Engineer: How does a small helical binder cover exposed leucine and phenylalanine side chains while also satisfying the charged and polar groups around them? That is the problem posed by this site on an orphan protein from Photobacterium.

The target is: MDKQQAIFQILSFGPQRDEAFSVYLNAESQPDDAPFLVTKTLLISVLHQYLAQTIDDDDLEQWANLINFRDDINGEAIEDWLYALANQEMMGNGDKKANIERMLALLSDSE

The starting minibinder, 63 residues long, is: PNFATVEEAVEGIIRLFKTEGDGRGVVFLEQRIAKRARGHPELRRRFKKLLEEGIAQARRELQ

Co-folded model of the target and the binder:
Amino acid sequence: MDKQQAIFQILSFGPQRDEAFSVYLNAESQPDDAPFLVTKTLLISVLHQYLAQTIDDDDLEQWANLINFRDDINGEAIEDWLYALANQEMMGNGDKKANIERMLALLSDSE
Amino acid sequence: PNFATVEEAVEGIIRLFKTEGDGRGVVFLEQRIAKRARGHPELRRRFKKLLEEGIAQARRELQ
């Protein structure tokens, strides 16, 4: 498993996720390495996992925070959704499932 | 959080990386500290820089 595959396992909540963390941290970075680009398709997959209860509120917040913190992960394509996910406590009333369903609808052509 | 606190936090994470080899635990601590530094952009940038440098150095030592 290389660095890009490790990031994918971490961000997709894949079956090799636990192994992927060590691979990711031990991977050498080159100055001109391209970052891992987080796509709307990956975001859609993660939101479906949340609604299926495979991952919880904390997992989703940590997912968004990791993308925002790491320079080798680029979340620009999903920036607006990342902001909302990282700041769920600021959304009020606490109907997180409904908020996630609305995000998925706005991503619209997902299927 | 202040600069001394950031340096101590990074040292602890690097020690964990070198001794445990547990990448999941390292990333978990990183994210907790980064979250607490929310609202303190100078400290967050310094934490990030020191951590990146320290992990890179630790990788070289473990080769």
């Amino acid at each position: 498993m290389d660095k890009q595959q490790a990031i994918f396992q971490i961000l997709s909540f894949g079956p090799q996720r636990d192994e992927a963390f060590s691979v990711y941290l031990n991977a050498e970075s080159q100055p001109d390495d391209a970052p891992f680009l987080v796509t709307k398709t990956l975001l859609i997959s993660v939101l479906h996992q949340y609604l299926a209860q495979t991952i919880d509120d904390d997992d989703l917040e940590q997912w968004a925070n990791l993308i925002n913190f790491r320079d080798d992960i680029n979340g620009e394509a999903i920036e607006d959704w990342l902001y909302a996910l990282a700041n769920q406590e600021m959304m009020g009333n606490g109907d997180k499932k409904a908020n996630i369903e609305r995000m998925l609808a706005l991503l619209s052509d997902s299927e | 959080p202040n600069f001394a606190t950031v340096e101590e936090a990074v040292e602890g994470i690097i020690r964990l990386f070198k001794t445990e080899g547990d990448g999941r635990g390292v990333v978990f601590l990183e994210q907790r500290i980064a979250k607490r530094a929310r609202g303190h952009p100078e400290l967050r940038r310094r934490f990030k820089k020191l951590l990146e440098e320290g992990i890179a150095q630790a990788r070289r030592e473990l080769q």

Analyst: The structures and binding effects here are all model predictions, and experiments might show something different. The binder mainly presents its second and third helices to a largely helical surface, where target Phe21, Leu25, Leu66 and Phe69 lie among polar neighbours.

Engineer: Binder Gln31, in the second helix, rests against target Asn65 and Leu66. Is the Gln31Met candidate a poorer binder than the start?

Analyst: Yes, it is predicted to be far poorer. No reliable bound arrangement emerges, so there are no contacts to explain why.

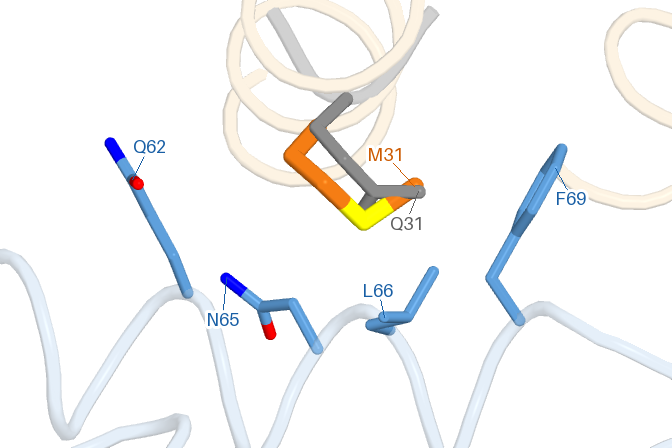
Gln31Met near target Asn65, Leu66 and Phe69, with the old side chain gray, the new one orange and target residues blue. Dashes in these pictures mark polar contacts in a single prediction; the text follows the consensus of the predictions, so the two can differ.

Engineer: Binder Phe28 in the second helix grazes target Gln62, and Ile55 in the third grazes target Leu25. Tell me whether Phe28Arg+Ile55Tyr affects binding.

Analyst: It seems to: predicted binding improves, and this becomes the working design. Tyr55 packs against target Leu25, while Arg28 still only brushes Gln62. The larger ring may cover the leucine better, but neither mutation is tested alone.

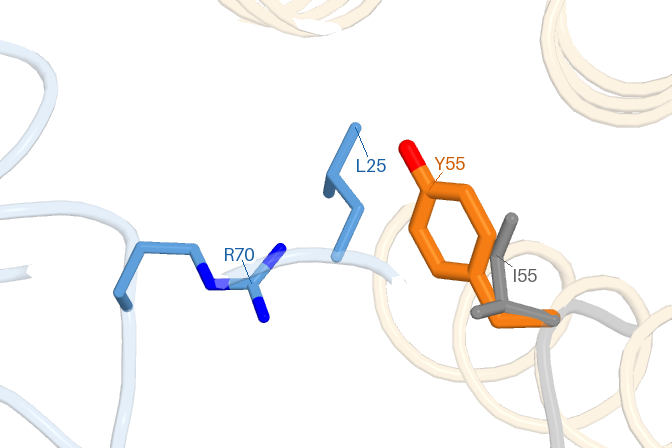
Ile55Tyr with target Leu25 and Arg70.

Engineer: In the second helix, Gly23 hydrogen-bonds through its backbone to target Ser22, and Gln31 now leans on target Leu66. Rate Gly23His+Gln31Met: helps, hurts, or neutral?

Analyst: It helps in the model, and both are kept. His23 hydrogen-bonds to target Ser22 and covers Phe21 and Leu25, while Met31 lies across target Asn65, Leu66 and Phe69. Binder Arg28 also gains a salt bridge to target Asp58. Since Met31 fares badly in the starting design, its value apparently depends on the other mutations present.

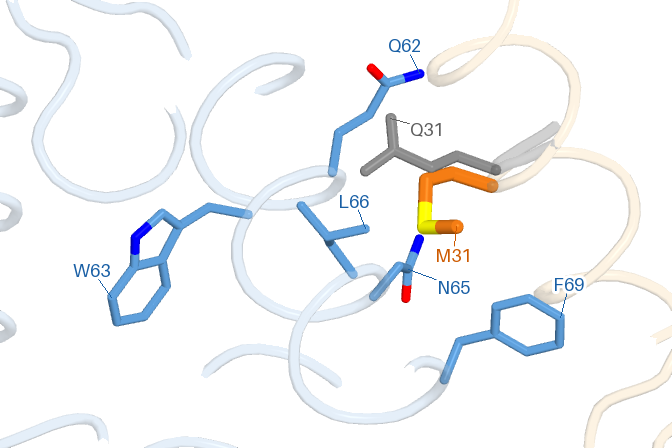
Gln31Met among target Gln62, Asn65, Leu66 and Phe69.

Engineer: With Met31 on target Asn65, Leu66 and Phe69, will Met31Arg let the binder engage more strongly?

Analyst: No, much less strongly, by prediction. Arg31 hydrogen-bonds to target Gln62 but loses Phe69 and comes close to target Arg17. Lost nonpolar contact and repulsion between positive charges probably outweigh the new bonding.

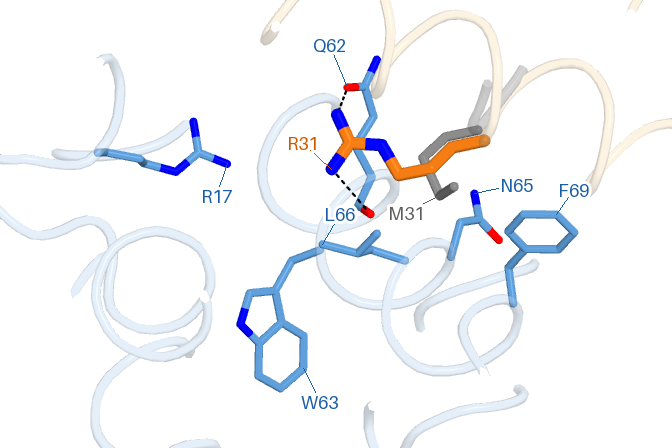
Met31Arg with target Arg17, Gln62, Leu66 and Phe69.

Engineer: Binder His23 touches target Phe21, Ser22 and Leu25, and Lys35, further along its helix, pairs with target Glu61. Is His23Ile+Lys35Tyr a poorer binder than the working design?

Analyst: Yes, far poorer in the model, with no dependable placement. Isoleucine cannot make histidine's hydrogen bond and tyrosine lacks lysine's charge, so either could be responsible.

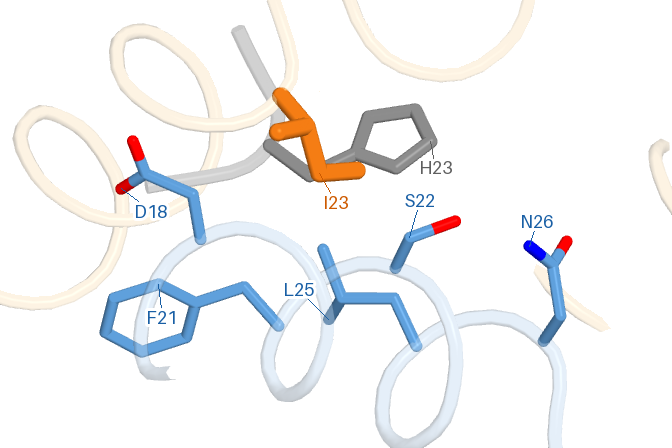
His23Ile beside target Phe21, Ser22 and Leu25.

Engineer: Arg32 in the binder's second helix skims target Gln62, and Leu51 in the third rests on target Phe69. Does Arg32Glu+Leu51Tyr affect binding?

Analyst: It seems to: computed binding weakens sharply, and the complex is uncertain. Tyrosine might crowd Phe69, or the reversed charge might suit this acidic target poorly. The two effects cannot be separated.

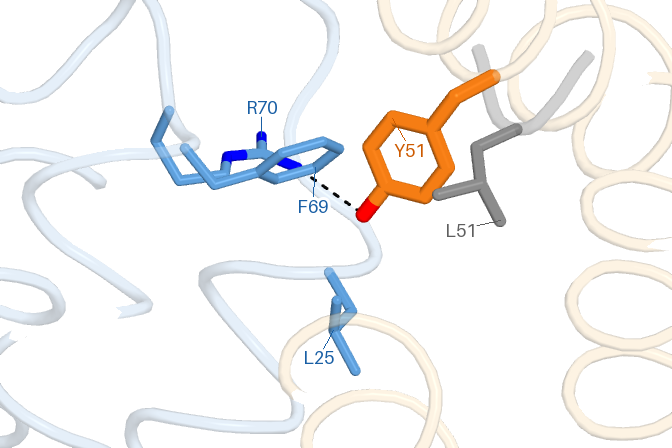
Leu51Tyr near target Leu25, Phe69 and Arg70.

Engineer: Glu30, in the binder's second helix, forms a salt bridge with target Arg70. Does Glu30Trp help, hurt, or do neither?

Analyst: It is predicted to hurt badly, leaving no convincing docked position. A bulky neutral ring cannot replace the charge pair and may not fit.

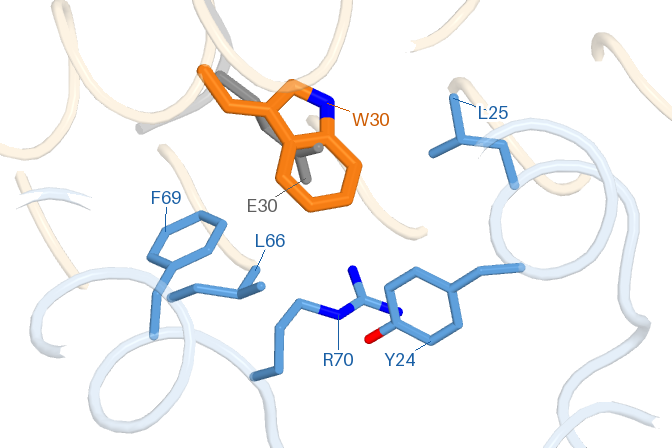
Glu30Trp with target Leu25, Phe69 and Arg70.

Engineer: Will His23Ala+Glu30Gln give a stronger hold? It changes both the histidine over target Phe21, Ser22 and Leu25 and the partner of target Arg70.

Analyst: No, a much weaker one is expected. Ala23 still touches Phe21 and Ser22 but loses Leu25 and the hydrogen bond. Gln30 lies against target Phe69 without the salt bridge. Both losses plausibly contribute.

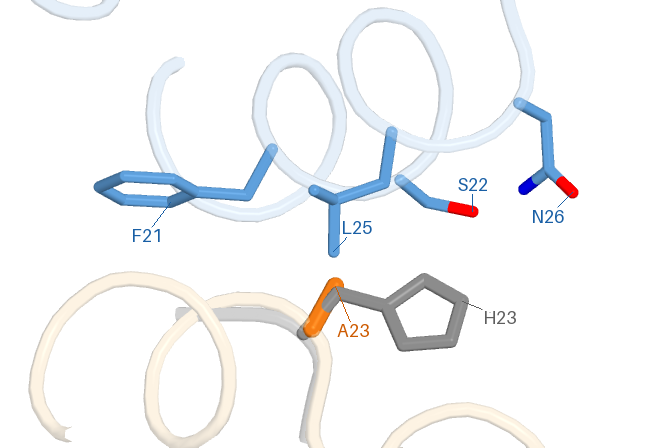
His23Ala beside target Phe21, Ser22 and Leu25.

Engineer: Arg59, late in the binder's third helix, hydrogen-bonds to the backbone of target Leu25 and contacts Asn26. Is Arg59Pro a poorer binder?

Analyst: Yes, far poorer by prediction. Pro59 makes no lasting target contact, and binder Tyr55 loses its packing against Leu25. Proline lacks a backbone amide hydrogen, so it may distort the helix as well as remove an anchor.

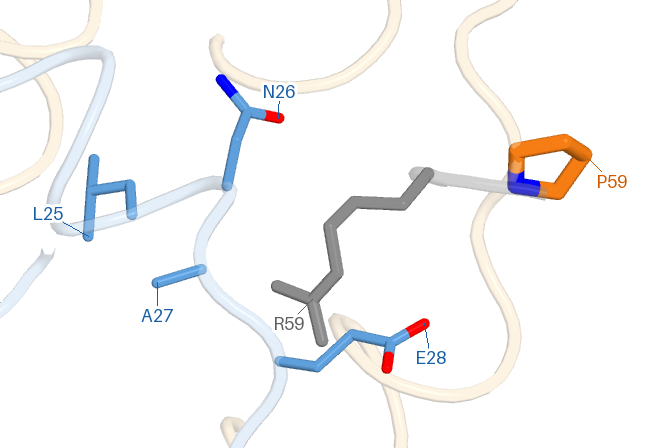
Arg59Pro near target Leu25 and Asn26.

Engineer: Binder Glu30 pairs with target Arg70, while binder Arg32 hardly reaches target Gln62. Tell me whether Glu30Gln+Arg32Lys affects binding.

Analyst: It seems to: modelled binding weakens. Lys32 remains marginal, and Gln30 trades the salt bridge for contact with target Phe69. That lost charge is the likelier cause, although it is not isolated and binder Glu52 now pairs with Arg70 instead.

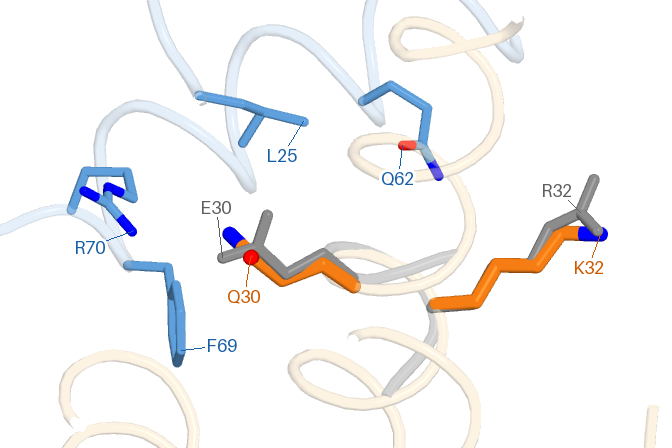
Glu30Gln+Arg32Lys with target Gln62, Phe69 and Arg70.

Engineer: Binder His23 sits on target Phe21, Ser22 and Leu25, whereas Leu50 in the third helix has no regular target partner. How do you rate His23Ala+Leu50Glu?

Analyst: It hurts greatly in the prediction. Ala23 again gives up Leu25 and the hydrogen bond, and Glu50 stays off the interface. This fits a role for histidine, though a charge replacing leucine could also unsettle the binder's fold.

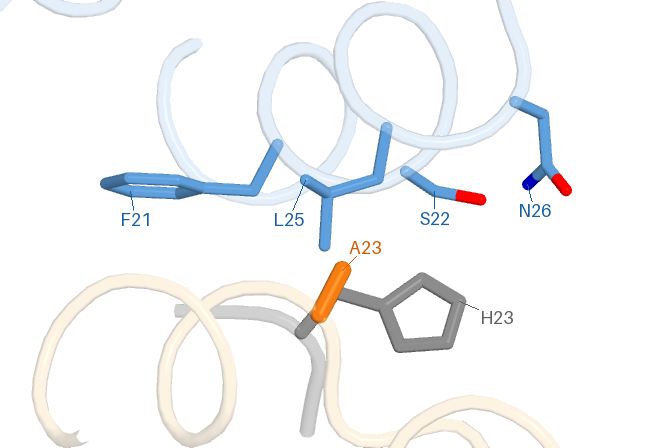
His23Ala with target Phe21, Ser22, Leu25 and Asn26.

Engineer: Binder Leu51 contacts target Phe69. Will Leu51Pro make the binder engage more strongly?

Analyst: No, far less strongly in the model, which finds no trustworthy binding mode. Proline probably disrupts the third helix, which carries several residues facing Phe69.

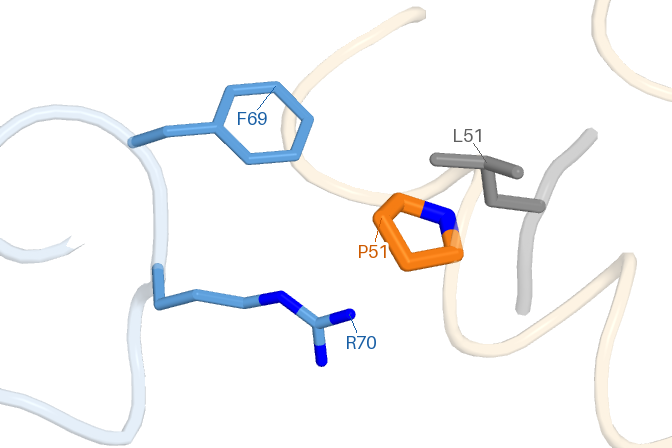
Leu51Pro laid onto the working design's pose, near target Phe69 and Arg70.

Engineer: Ala37, in the binder's second helix, has no consistent contact with the target. Is Ala37Val a poorer binder?

Analyst: No, it is predicted to be better, and it joins the working design. Val37 makes no steady contact either. Binder Glu52 no longer sits close to the similarly charged target Asp71, perhaps through a shift in helix packing, but the contacts offer no direct explanation.

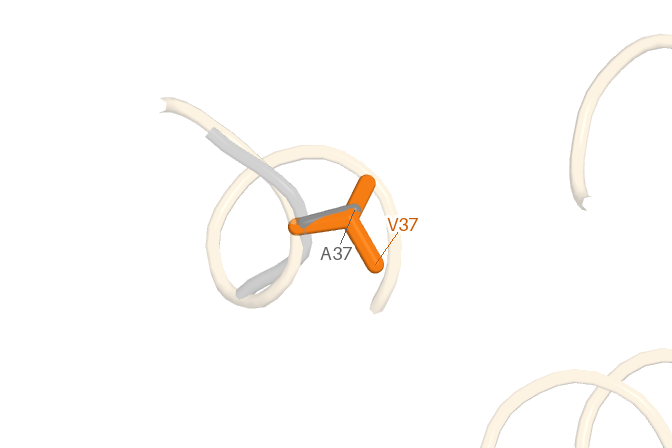
Ala37Val, with no target residue near enough to be drawn.

Engineer: Val26, in the same helix, packs against target Leu25. Does Val26Lys change binding?

Analyst: It seems to: predicted binding weakens greatly. Lys26 still meets Leu25, but binder Tyr55 loses that leucine and binder Phe17 loses target Asn26. A long, charged side chain may be displacing its neighbours.

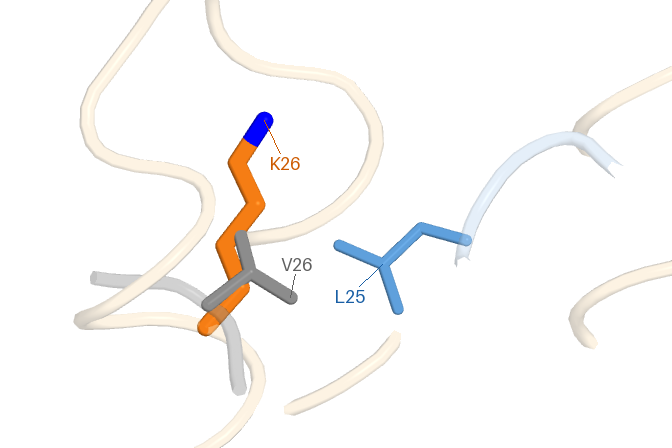
Val26Lys beside target Leu25.

Engineer: Back to binder Leu51, which lies against target Phe69. Rate Leu51Thr: helps, hurts, or neutral?

Analyst: Neutral, as computed, so leucine stays. Thr51 loses the Phe69 contact, which suggests that contact is dispensable and that proline's cost comes from the backbone.

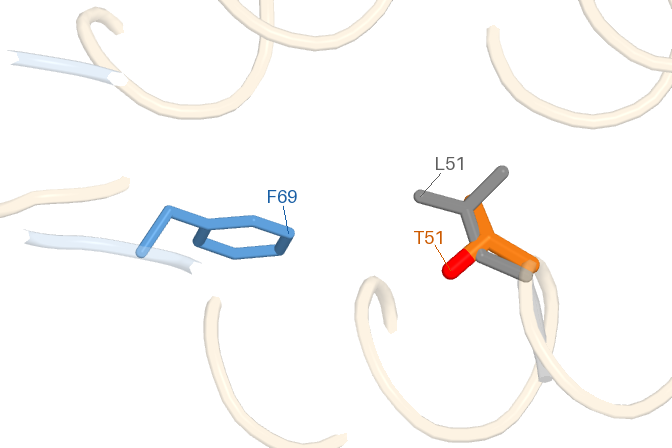
Leu51Thr near target Phe69.

Engineer: Binder Arg28 pairs with target Asp58 and leans on Gln62. Will Arg28His let the binder engage more strongly?

Analyst: No, about as strongly by prediction, and arginine stays. His28 keeps Gln62 without the salt bridge, so that charge pair probably adds little.

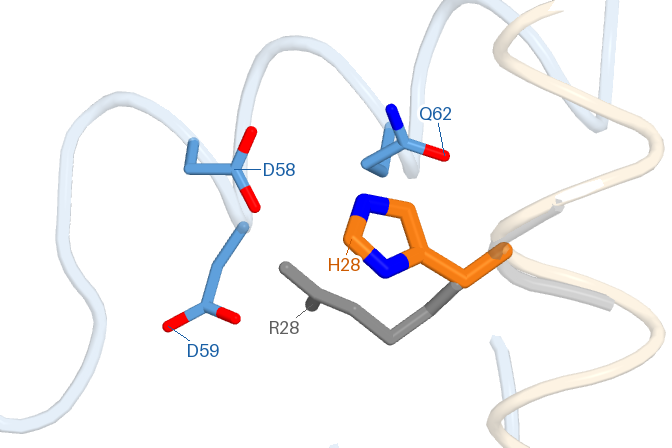
Arg28His with target Asp58, Asp59 and Gln62.

Engineer: Binder Val26 still rests on target Leu25. Is the Val26Ala candidate a poorer binder than the working design?

Analyst: No, the model makes it a better one, and it is carried forward. Ala26 only brushes Leu25, while binder Lys35 gains a salt bridge to target Glu89. A smaller side chain may let the helix settle more favorably.

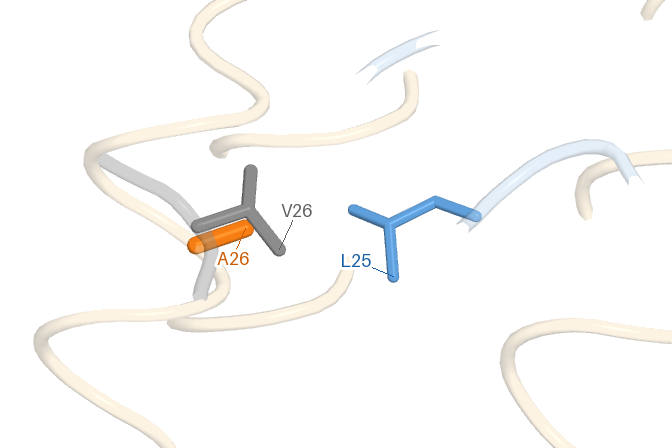
Val26Ala beside target Leu25.

Engineer: Binder Glu30 now touches target Phe69 as well as pairing with Arg70. Arg44, in the binder's third helix, also meets Phe69 and hydrogen-bonds to the backbone of target Asn68. Tell me whether Glu30Trp+Arg44Leu affects binding.

Analyst: It seems to: expected binding falls steeply, with no well-defined complex. Both polar links are removed. Glu30Trp is damaging alone in an earlier design, so this says little about Leu44.

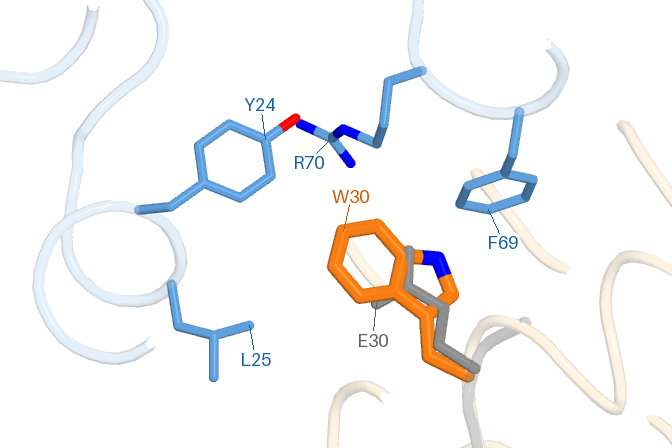
Glu30Trp near target Tyr24, Leu25, Phe69 and Arg70.

Engineer: Binder Ala26 just reaches target Leu25. Does Ala26Ile help, hurt, or make no difference?

Analyst: It hurts severely in the prediction. Ile26 restores packing against Leu25, but binder Glu30 loses target Phe69. With alanine ahead of valine, and lysine and isoleucine faring badly, space here appears limited.

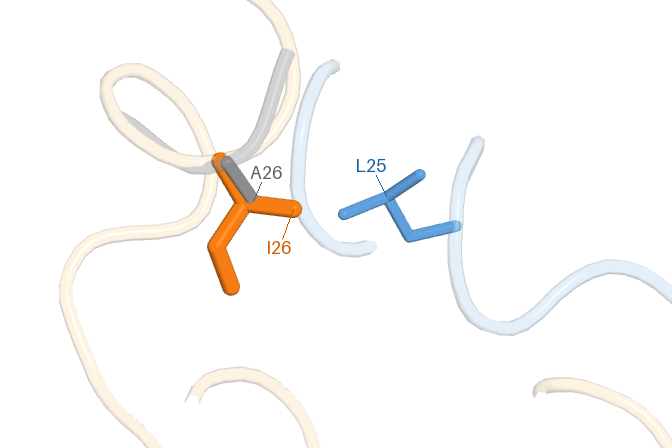
Ala26Ile beside target Leu25.

Engineer: Which candidate is best overall?

Analyst: The one carrying Gly23His+Val26Ala+Phe28Arg+Gln31Met+Ala37Val+Ile55Tyr. It is predicted to bind far better than the start, with a confidently modelled interface.

Its sequence is: PNFATVEEAVEGIIRLFKTEGDHRGAVRLEMRIAKRVRGHPELRRRFKKLLEEGYAQARRELQ

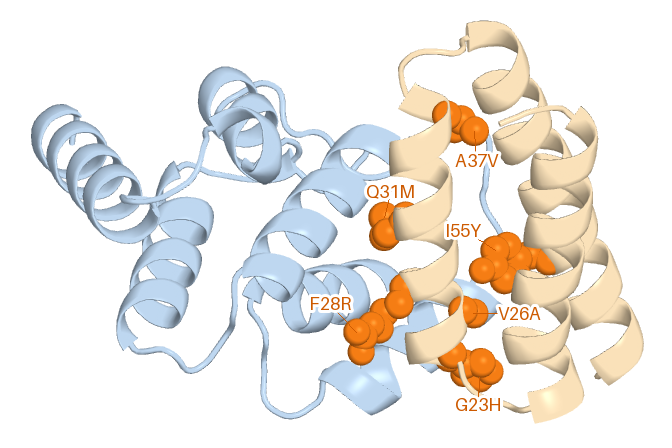
The final complex, with the target pale blue, the binder pale orange and side chains that differ from the start as orange spheres.

Engineer: So what does this target want from a binder?

Analyst: The predictions favor covering two nonpolar patches. Around target Phe21 and Leu25, the binder places Phe17, Val27, Tyr55 and His23, whose ring both packs and hydrogen-bonds, with a small residue at 26. Around target Leu66 and Phe69, it uses flexible, nonpolar Met31 with Ala34 and Phe47. His23, Met31 and Tyr55 all enter through paired mutations, so their individual shares are uncertain.

At the edges, the predictions favor an acid at binder position 30 facing target Arg70, and retain binder Lys35 and Lys48 opposite target acids, with Arg44 and Arg59 bonding to the target backbone. Binder position 28 tolerates histidine, 51 tolerates threonine, and 37 prefers valine to alanine.

They disfavor bulk at binder position 26, tryptophan at 30, positive charge at 31 and proline in the third helix, and every candidate that replaces His23 fares badly. An added contact appears worthwhile only if the neighbouring residues can still sit well on the target.